Mutations in a minibinder against a bacterial GIY-YIG domain-containing protein

The binder covers a mostly helical surface of a bacterial GIY-YIG domain-containing protein, where aromatic side chains lie among charged and polar ones. It is a 78-residue minibinder that meets this surface with its first two helices. All structures and outcomes here are computed predictions, and binding has not been measured.

Target sequence: MAFYAYIMANRKNGALYAGHTDNIAARVLAHREGRGAAHTSKYNIKRLVWMEAHDTREAAKTREYQIKKWKRDWKIRLIEETNPDWKDLWFSLNQ

Starting binder: NDEEVNQAEFFGYMALVRLVKATGGSPAAKQLLRDFMRVHLAYMAKRLEADRARRAALGLDPDDPLAGYSDDDLKAQQ

In silico complex, binder last:
């Protein structure tokens, strides 16, 4: 069973939201439907742009904490290292 | 200090990801990245729990990492 740290965005270089979850598909769906978090609903943040698997919930939670303390430029560089076009990874889930 | 740790973690992680890519995914490079992440996340987990305890002692939401920061501090993190 994998846990995930993840980053959502509303567009390339847009508003960002970091989180962790034990069910990435369900959590991202909630964000996409506007019921995931107040911040993602307010800024229409629906695109999954980065995700990272962890063996434990504690590791994923700690990764989220770490990412949230980083400045915006570092978050962007993290995303672009694996997803330079900011493609919506939602469509790759369940493959 | 906290900024030095954040810089070491971020740039260390990015360098090791690039090393994995440059070596074509070599097992040794991947193991270095996993070991780095294991050690660094263990350290950061202690900081997370200390920050949660500090927020609780101040009467703030322990699960909100931005609680207690000024508007100027929050703008600097955008």
């Amino acid at each position: 069973m994998a846990f995930y740290a993840y980053i959502m965005a509303n567009r390339k270089n847009g508003a960002l939201y970091a989180g962790h979850t034990d069910n990435i598909a369900a959590r991202v769906l909630a964000h996409r439907e506007g019921r995931g978090a107040a911040h993602t609903s307010k800024y229409n943040i629906k695109r999954l742009v980065w995700m990272e698997a962890h063996d434990t919930r504690e590791a994923a939670k700690t990764r989220e904490y770490q990412i949230k303390k980083w400045k915006r430029d570092w978050k962007i560089r993290l995303i672009e290292e694996t997803n330079p076009d900011w493609k919506d990874l939602w469509f790759s889930l369940n493959q | 200090n906290d900024e030095e740790v954040n810089q070491a973690e971020f740039f260390g992680y990015m360098a090791l990801v690039r090393l994995v890519k440059a070596t074509g995914g070599s097992p040794a490079a991947k193991q270095l990245l996993r070991d780095f992440m294991r050690v660094h996340l263990a350290y950061m987990a202690k900081r997370l729990e200390a920050d949660r305890a500090r927020r609780a002692a101040l009467g703030l939401d322990p699960d909100d990492p931005l609680a207690g920061y000024s508007d100027d501090d929050l703008k600097a993190q955008q």

Each round mutates the incumbent, the best design so far. Residues belong to the binder unless identified as the target's.

In round 1, with F10I and K21R, the complex is predicted to form far less readily. In the incumbent, F10 on the first helix rests against target W70, W74 and R77, while K21 forms a salt bridge and a hydrogen bond with target E81. The variant cannot be placed reliably. Losing the aromatic ring is a plausible cause, though the two mutations are not separated.

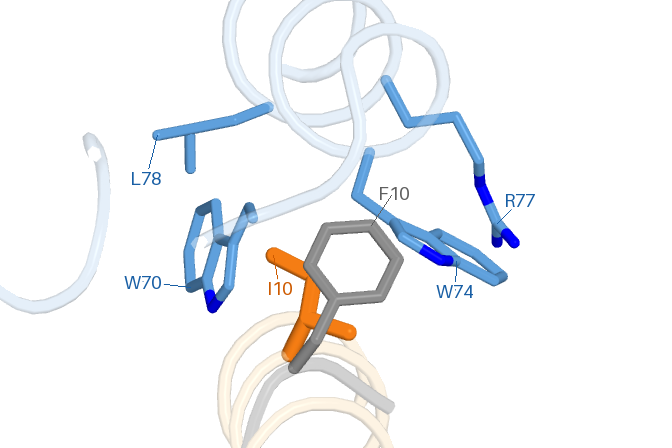
F10I, with the old side chain in gray, the new one in orange, and target W70, W74, R77 and L78 in blue. The close-ups each come from a single predicted structure, whose polar contacts are dashed; a bond that most other predictions lack is treated as absent in the text.

In round 2, V17L with L48P seems to disfavor complex formation in the model. Position 17 still touches target E81, but proline at 48 keeps only target Y65, losing target K61. The hydrogen bond from E9 to target W70 also disappears. Proline lacks a backbone amide hydrogen and may disturb the second helix.

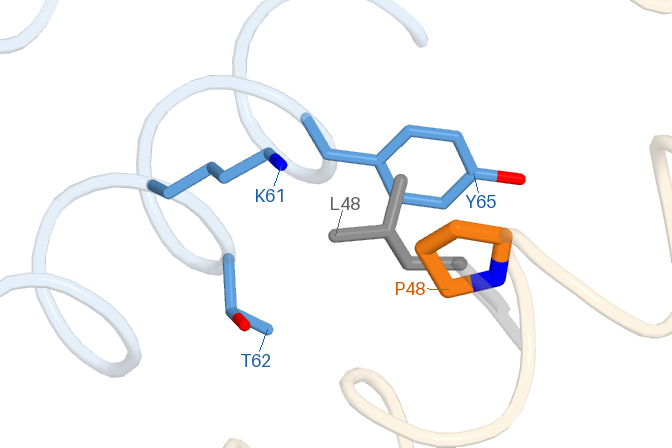
L48P beside target K61, T62 and Y65.

Round 3, F11G with D51A, is a large predicted regression from the incumbent. Glycine gives up the contact of F11 with target W74. Alanine at 51 still touches target Y65, but loses the hydrogen bond to it and the salt bridge with target K69. Both helices lose interactions, and either loss could matter.

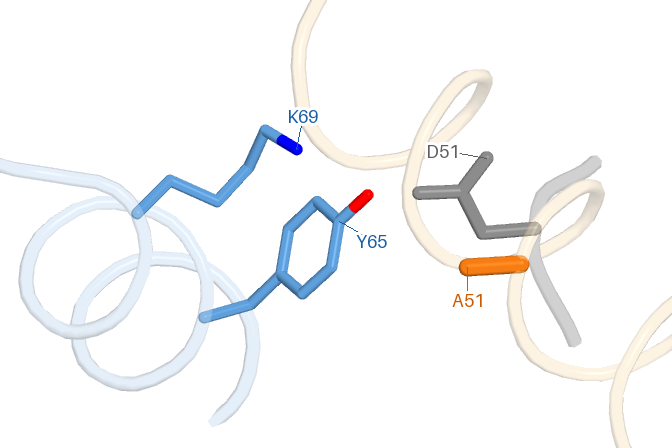
D51A beside target Y65 and K69.

Carrying Q7D in round 4, the binder is impaired in predicted binding. Position 7 stays against target W74, but N6 loses that contact, while H40 gains a hydrogen bond to target Q66. A carboxylate may suit the tryptophan's surroundings less well than a neutral amide does.

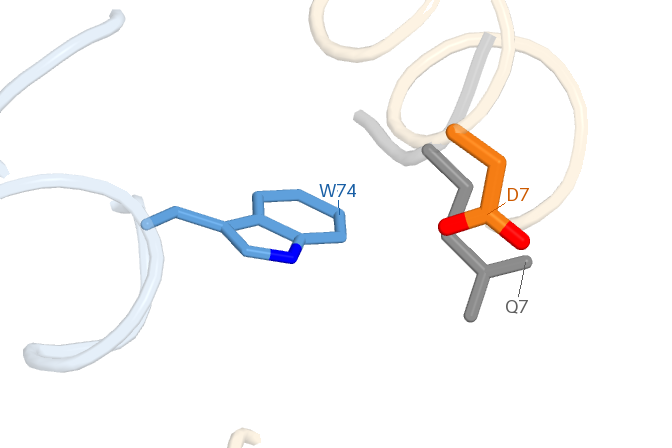
Q7D beside target W74.

If the binder undergoes E9D and Y13D, as in round 5, its complex is expected to form far less readily. In the incumbent, E9 touches target Q66 and hydrogen-bonds to target W70, while Y13 hydrogen-bonds to target E52 and lies against target R63 and L78. No dependable arrangement emerges for the variant. Aspartate may be too short for either role, and at 13 it could repel target E52.

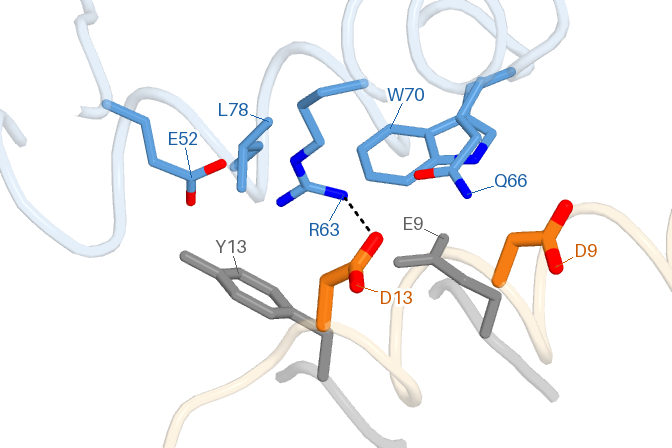
Y13D and E9D with target E52, R63, Q66, W70 and L78.

In round 6, E3Q with Y13R is computed to disfavor complex formation strongly. E3 only grazes target W74 in the incumbent, so replacing the well-connected Y13 is the likelier cause, although the variant's position is uncertain. Arginine could in principle pair with target E52, but may not reproduce the fit of the ring.

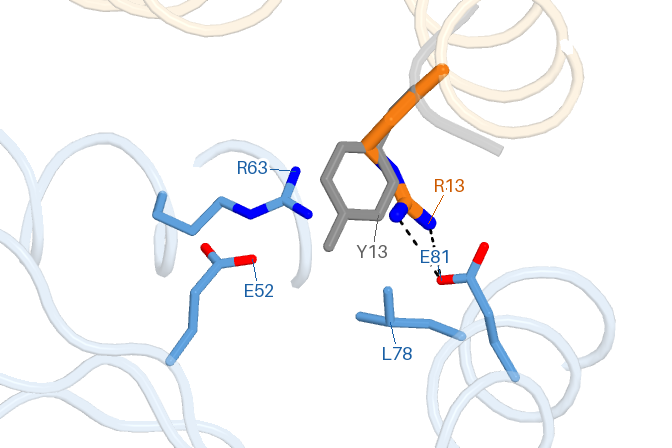
Y13R with target E52, R63, L78 and E81.

Round 7, Y13R with M37H, is a large predicted regression. Y13 and M37 reach target R63 from different helices, and with both replaced the model finds no trustworthy placement. Every variant lacking Y13 fares badly, which suggests that the tyrosine matters, though each carries a second mutation.

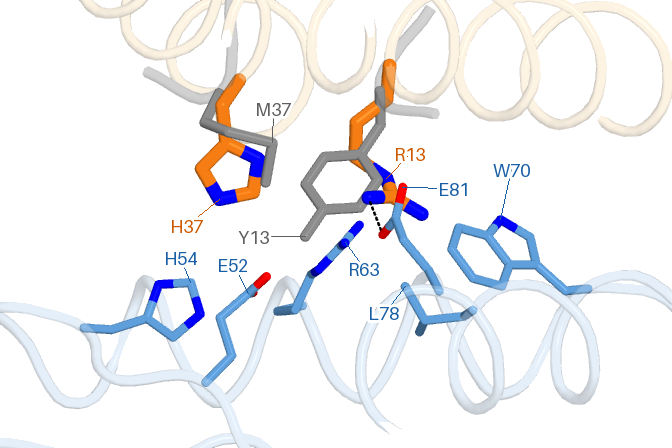
Y13R and M37H with target E52, H54, R63, W70, L78 and E81.

Carrying F11Y and M44Y in round 8, the binder is improved in predicted binding and replaces the start as the incumbent. Y11 trades contact with target W74 for a hydrogen bond to target R77. Y44 touches target T62 and Q66, where methionine touches target Y65 and Q66. The binder shifts, bringing R18 against target E81 and letting H40 hydrogen-bond to target Q66, while E9 loses its earlier interactions and L48 leaves target K61. Neither mutation can be credited alone.

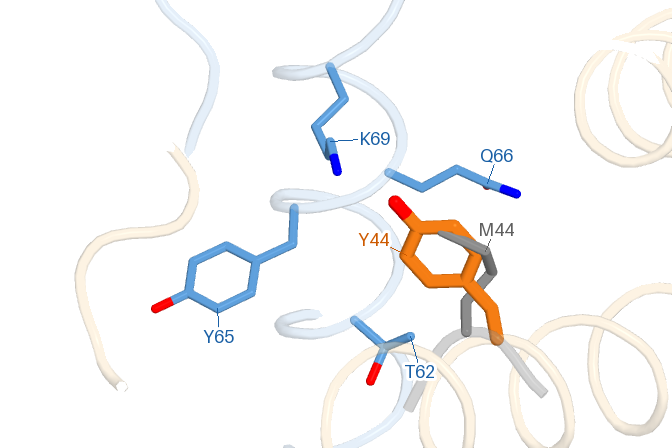
M44Y among target T62, Y65, Q66 and K69.

With E9Q and Y44M in round 9, the complex is predicted to form more readily, and both mutations are kept. Q9 preserves the hydrogen bond to target Q66 that E9 makes after the shift, without the charge. The restored methionine again lies against target Y65 and Q66. Y11 meets target W74, the R47 backbone hydrogen-bonds to target Y65 and L48 regains target K61, though R18 loses its close contact with target E81. A neutral amide may suit position 9, but the reversion could also contribute.

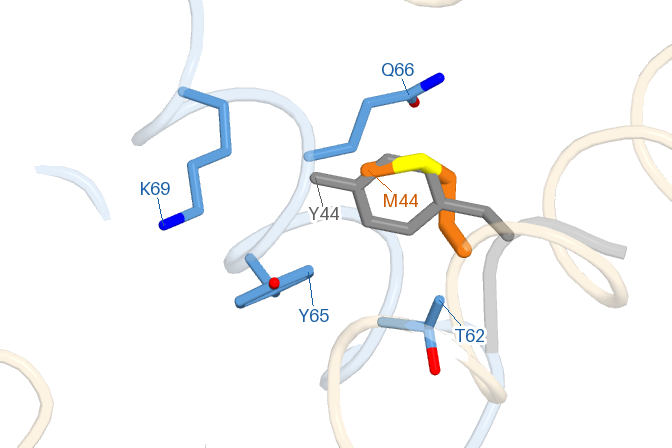
Y44M among target T62, Y65, Q66 and K69.

In round 10, F10D with A45G seems to disfavor the modelled complex strongly, leaving its geometry unresolved. Aspartate would put a small, charged group where a ring meets target W70, W74 and R77, probably a poor exchange. A45 only brushes target T62, though glycine could loosen the second helix.

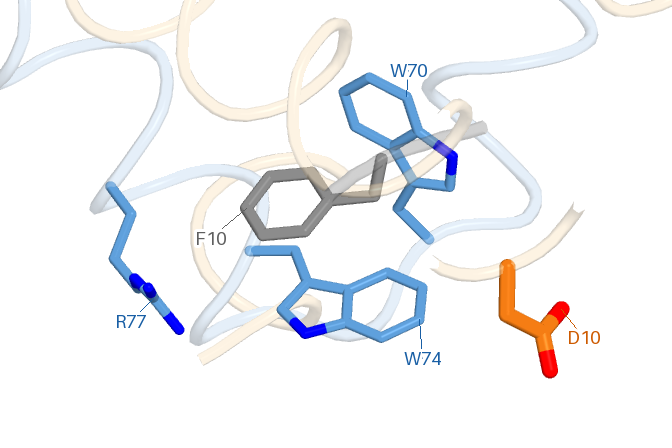
F10D, laid onto the earlier design's pose, with target W70, W74 and R77.

Round 11, F10V with R47P, is a large computed regression, again without a reliable placement. Valine is hydrophobic but probably too small to span the target's tryptophans. Proline removes a side chain that lies along target Y65, and may distort the backbone that hydrogen-bonds to it.

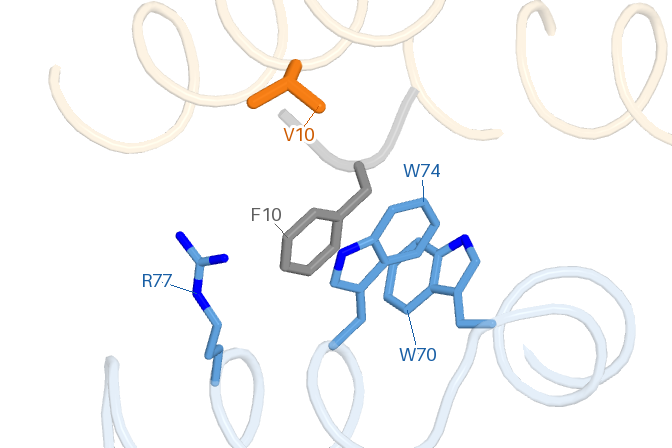
F10V, overlaid on the earlier design's pose, with target W70, W74 and R77.

Carrying M14E and H40Y in round 12, the binder is greatly impaired in predicted binding. In the incumbent, M14 rests against target E81 and H40 hydrogen-bonds to target Q66; the variant's contacts cannot be assigned. Repulsion between the two glutamates is one possible cause, and the bulk of tyrosine at 40 is another.

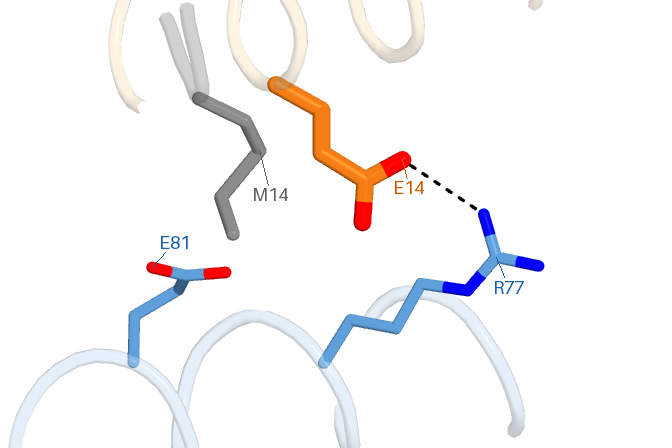
M14E beside target R77 and E81.

If the binder undergoes H40S alone, in round 13, its complex is expected to form more readily, and this variant becomes the incumbent. Serine on the second helix hydrogen-bonds to target Q66, as histidine does, so the contacts do not explain the gain. The smaller side chain may simply fit more easily.

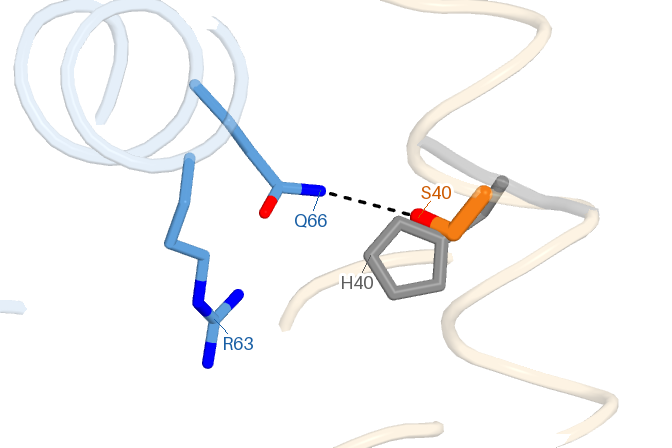
H40S beside target R63 and Q66.

In round 14, Y11F seems to leave predicted complex formation essentially unaffected, and Y11 stays. Either ring lies against target W74, although N6 loses its contact with that residue in the variant. The hydroxyl appears dispensable in this background.

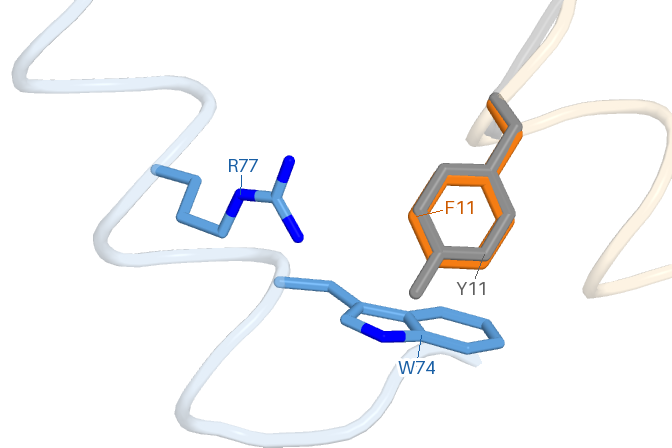
Y11F beside target W74 and R77.

Round 15, N6D with R18S, brings no appreciable predicted change, and the incumbent stands. D6 still touches target W74. Serine at 18 gives up the contact and salt bridge with target E81, and Y13 loses its contact with target R63, at little apparent net cost.

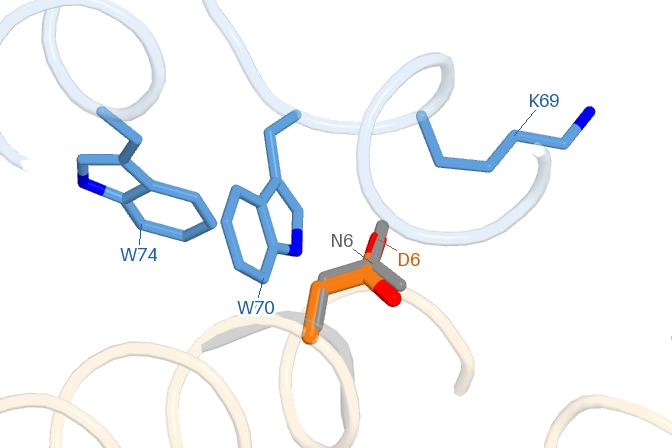
N6D with target K69, W70 and W74.

Carrying R18S alone in round 16, the binder is about unchanged in predicted binding, and the mutation is not kept. The salt bridge from R18 to target E81 is again lost. It appears expendable, perhaps because K21 also pairs with that glutamate.

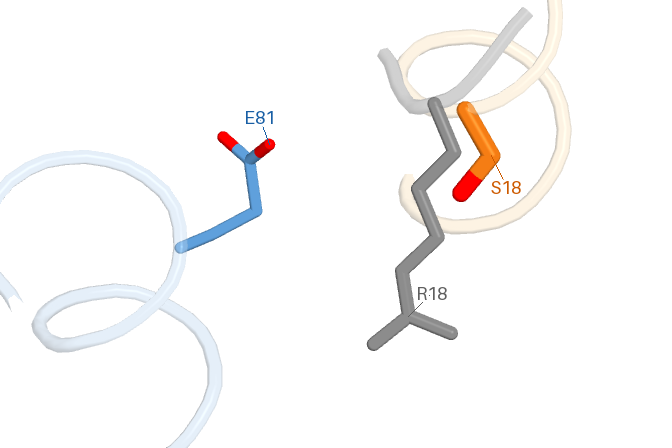
R18S beside target E81.

With V17L and L48M in round 17, the complex is predicted to form about as readily, so neither is adopted. L17 still touches target E81, and M48 keeps target K61 and Y65 while adding target T62. The tolerance of V17L here points to proline as the likelier problem in round 2.

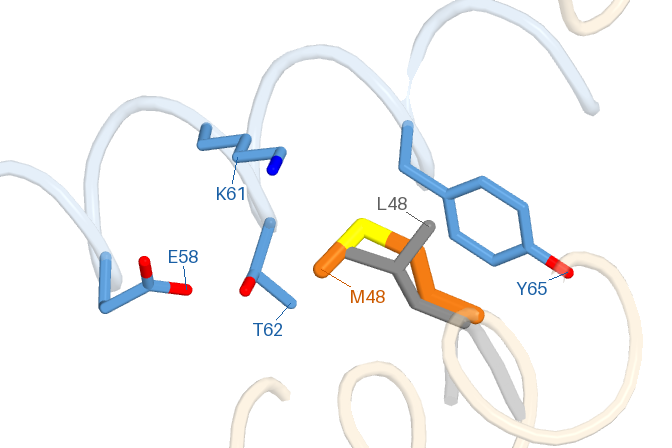
L48M with target E58, K61, T62 and Y65.

The best design overall is that of round 13. It carries E9Q, F11Y and H40S, has a confidently modelled interface, and is predicted to be far better than the start.

Final binder: NDEEVNQAQFYGYMALVRLVKATGGSPAAKQLLRDFMRVSLAYMAKRLEADRARRAALGLDPDDPLAGYSDDDLKAQQ

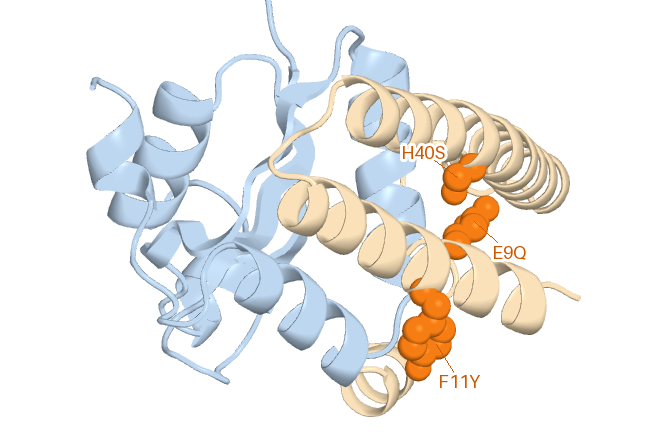
The whole final complex, with the target in pale blue, the binder in pale orange, and side chains that differ from the start as orange spheres.

The predictions favor a first helix with three aromatic anchors: F10 against target W70, W74 and R77, phenylalanine or tyrosine at 11 against target W74, and Y13 across target R63 and L78 with a hydrogen bond to target E52. The best design meets target Q66 with the neutral, polar Q9 and S40, and target E81 with M14 and K21. Its second helix lays nonpolar side chains at 37, 41, 44 and 48 along the target helix from K61 to Q66, while D51 engages target Y65 and K69. Positions 6, 17 and 18 tolerate the substitutions tried, and 48 accepts leucine or methionine.

The predictions argue against replacing the three rings with the smaller or charged residues tried, placing an acid at 7 or 14, stripping the carboxylate from 51, or putting proline in the second helix. Of these cautions, only the one at position 7 rests on a single mutation; the others are inferred from pairs.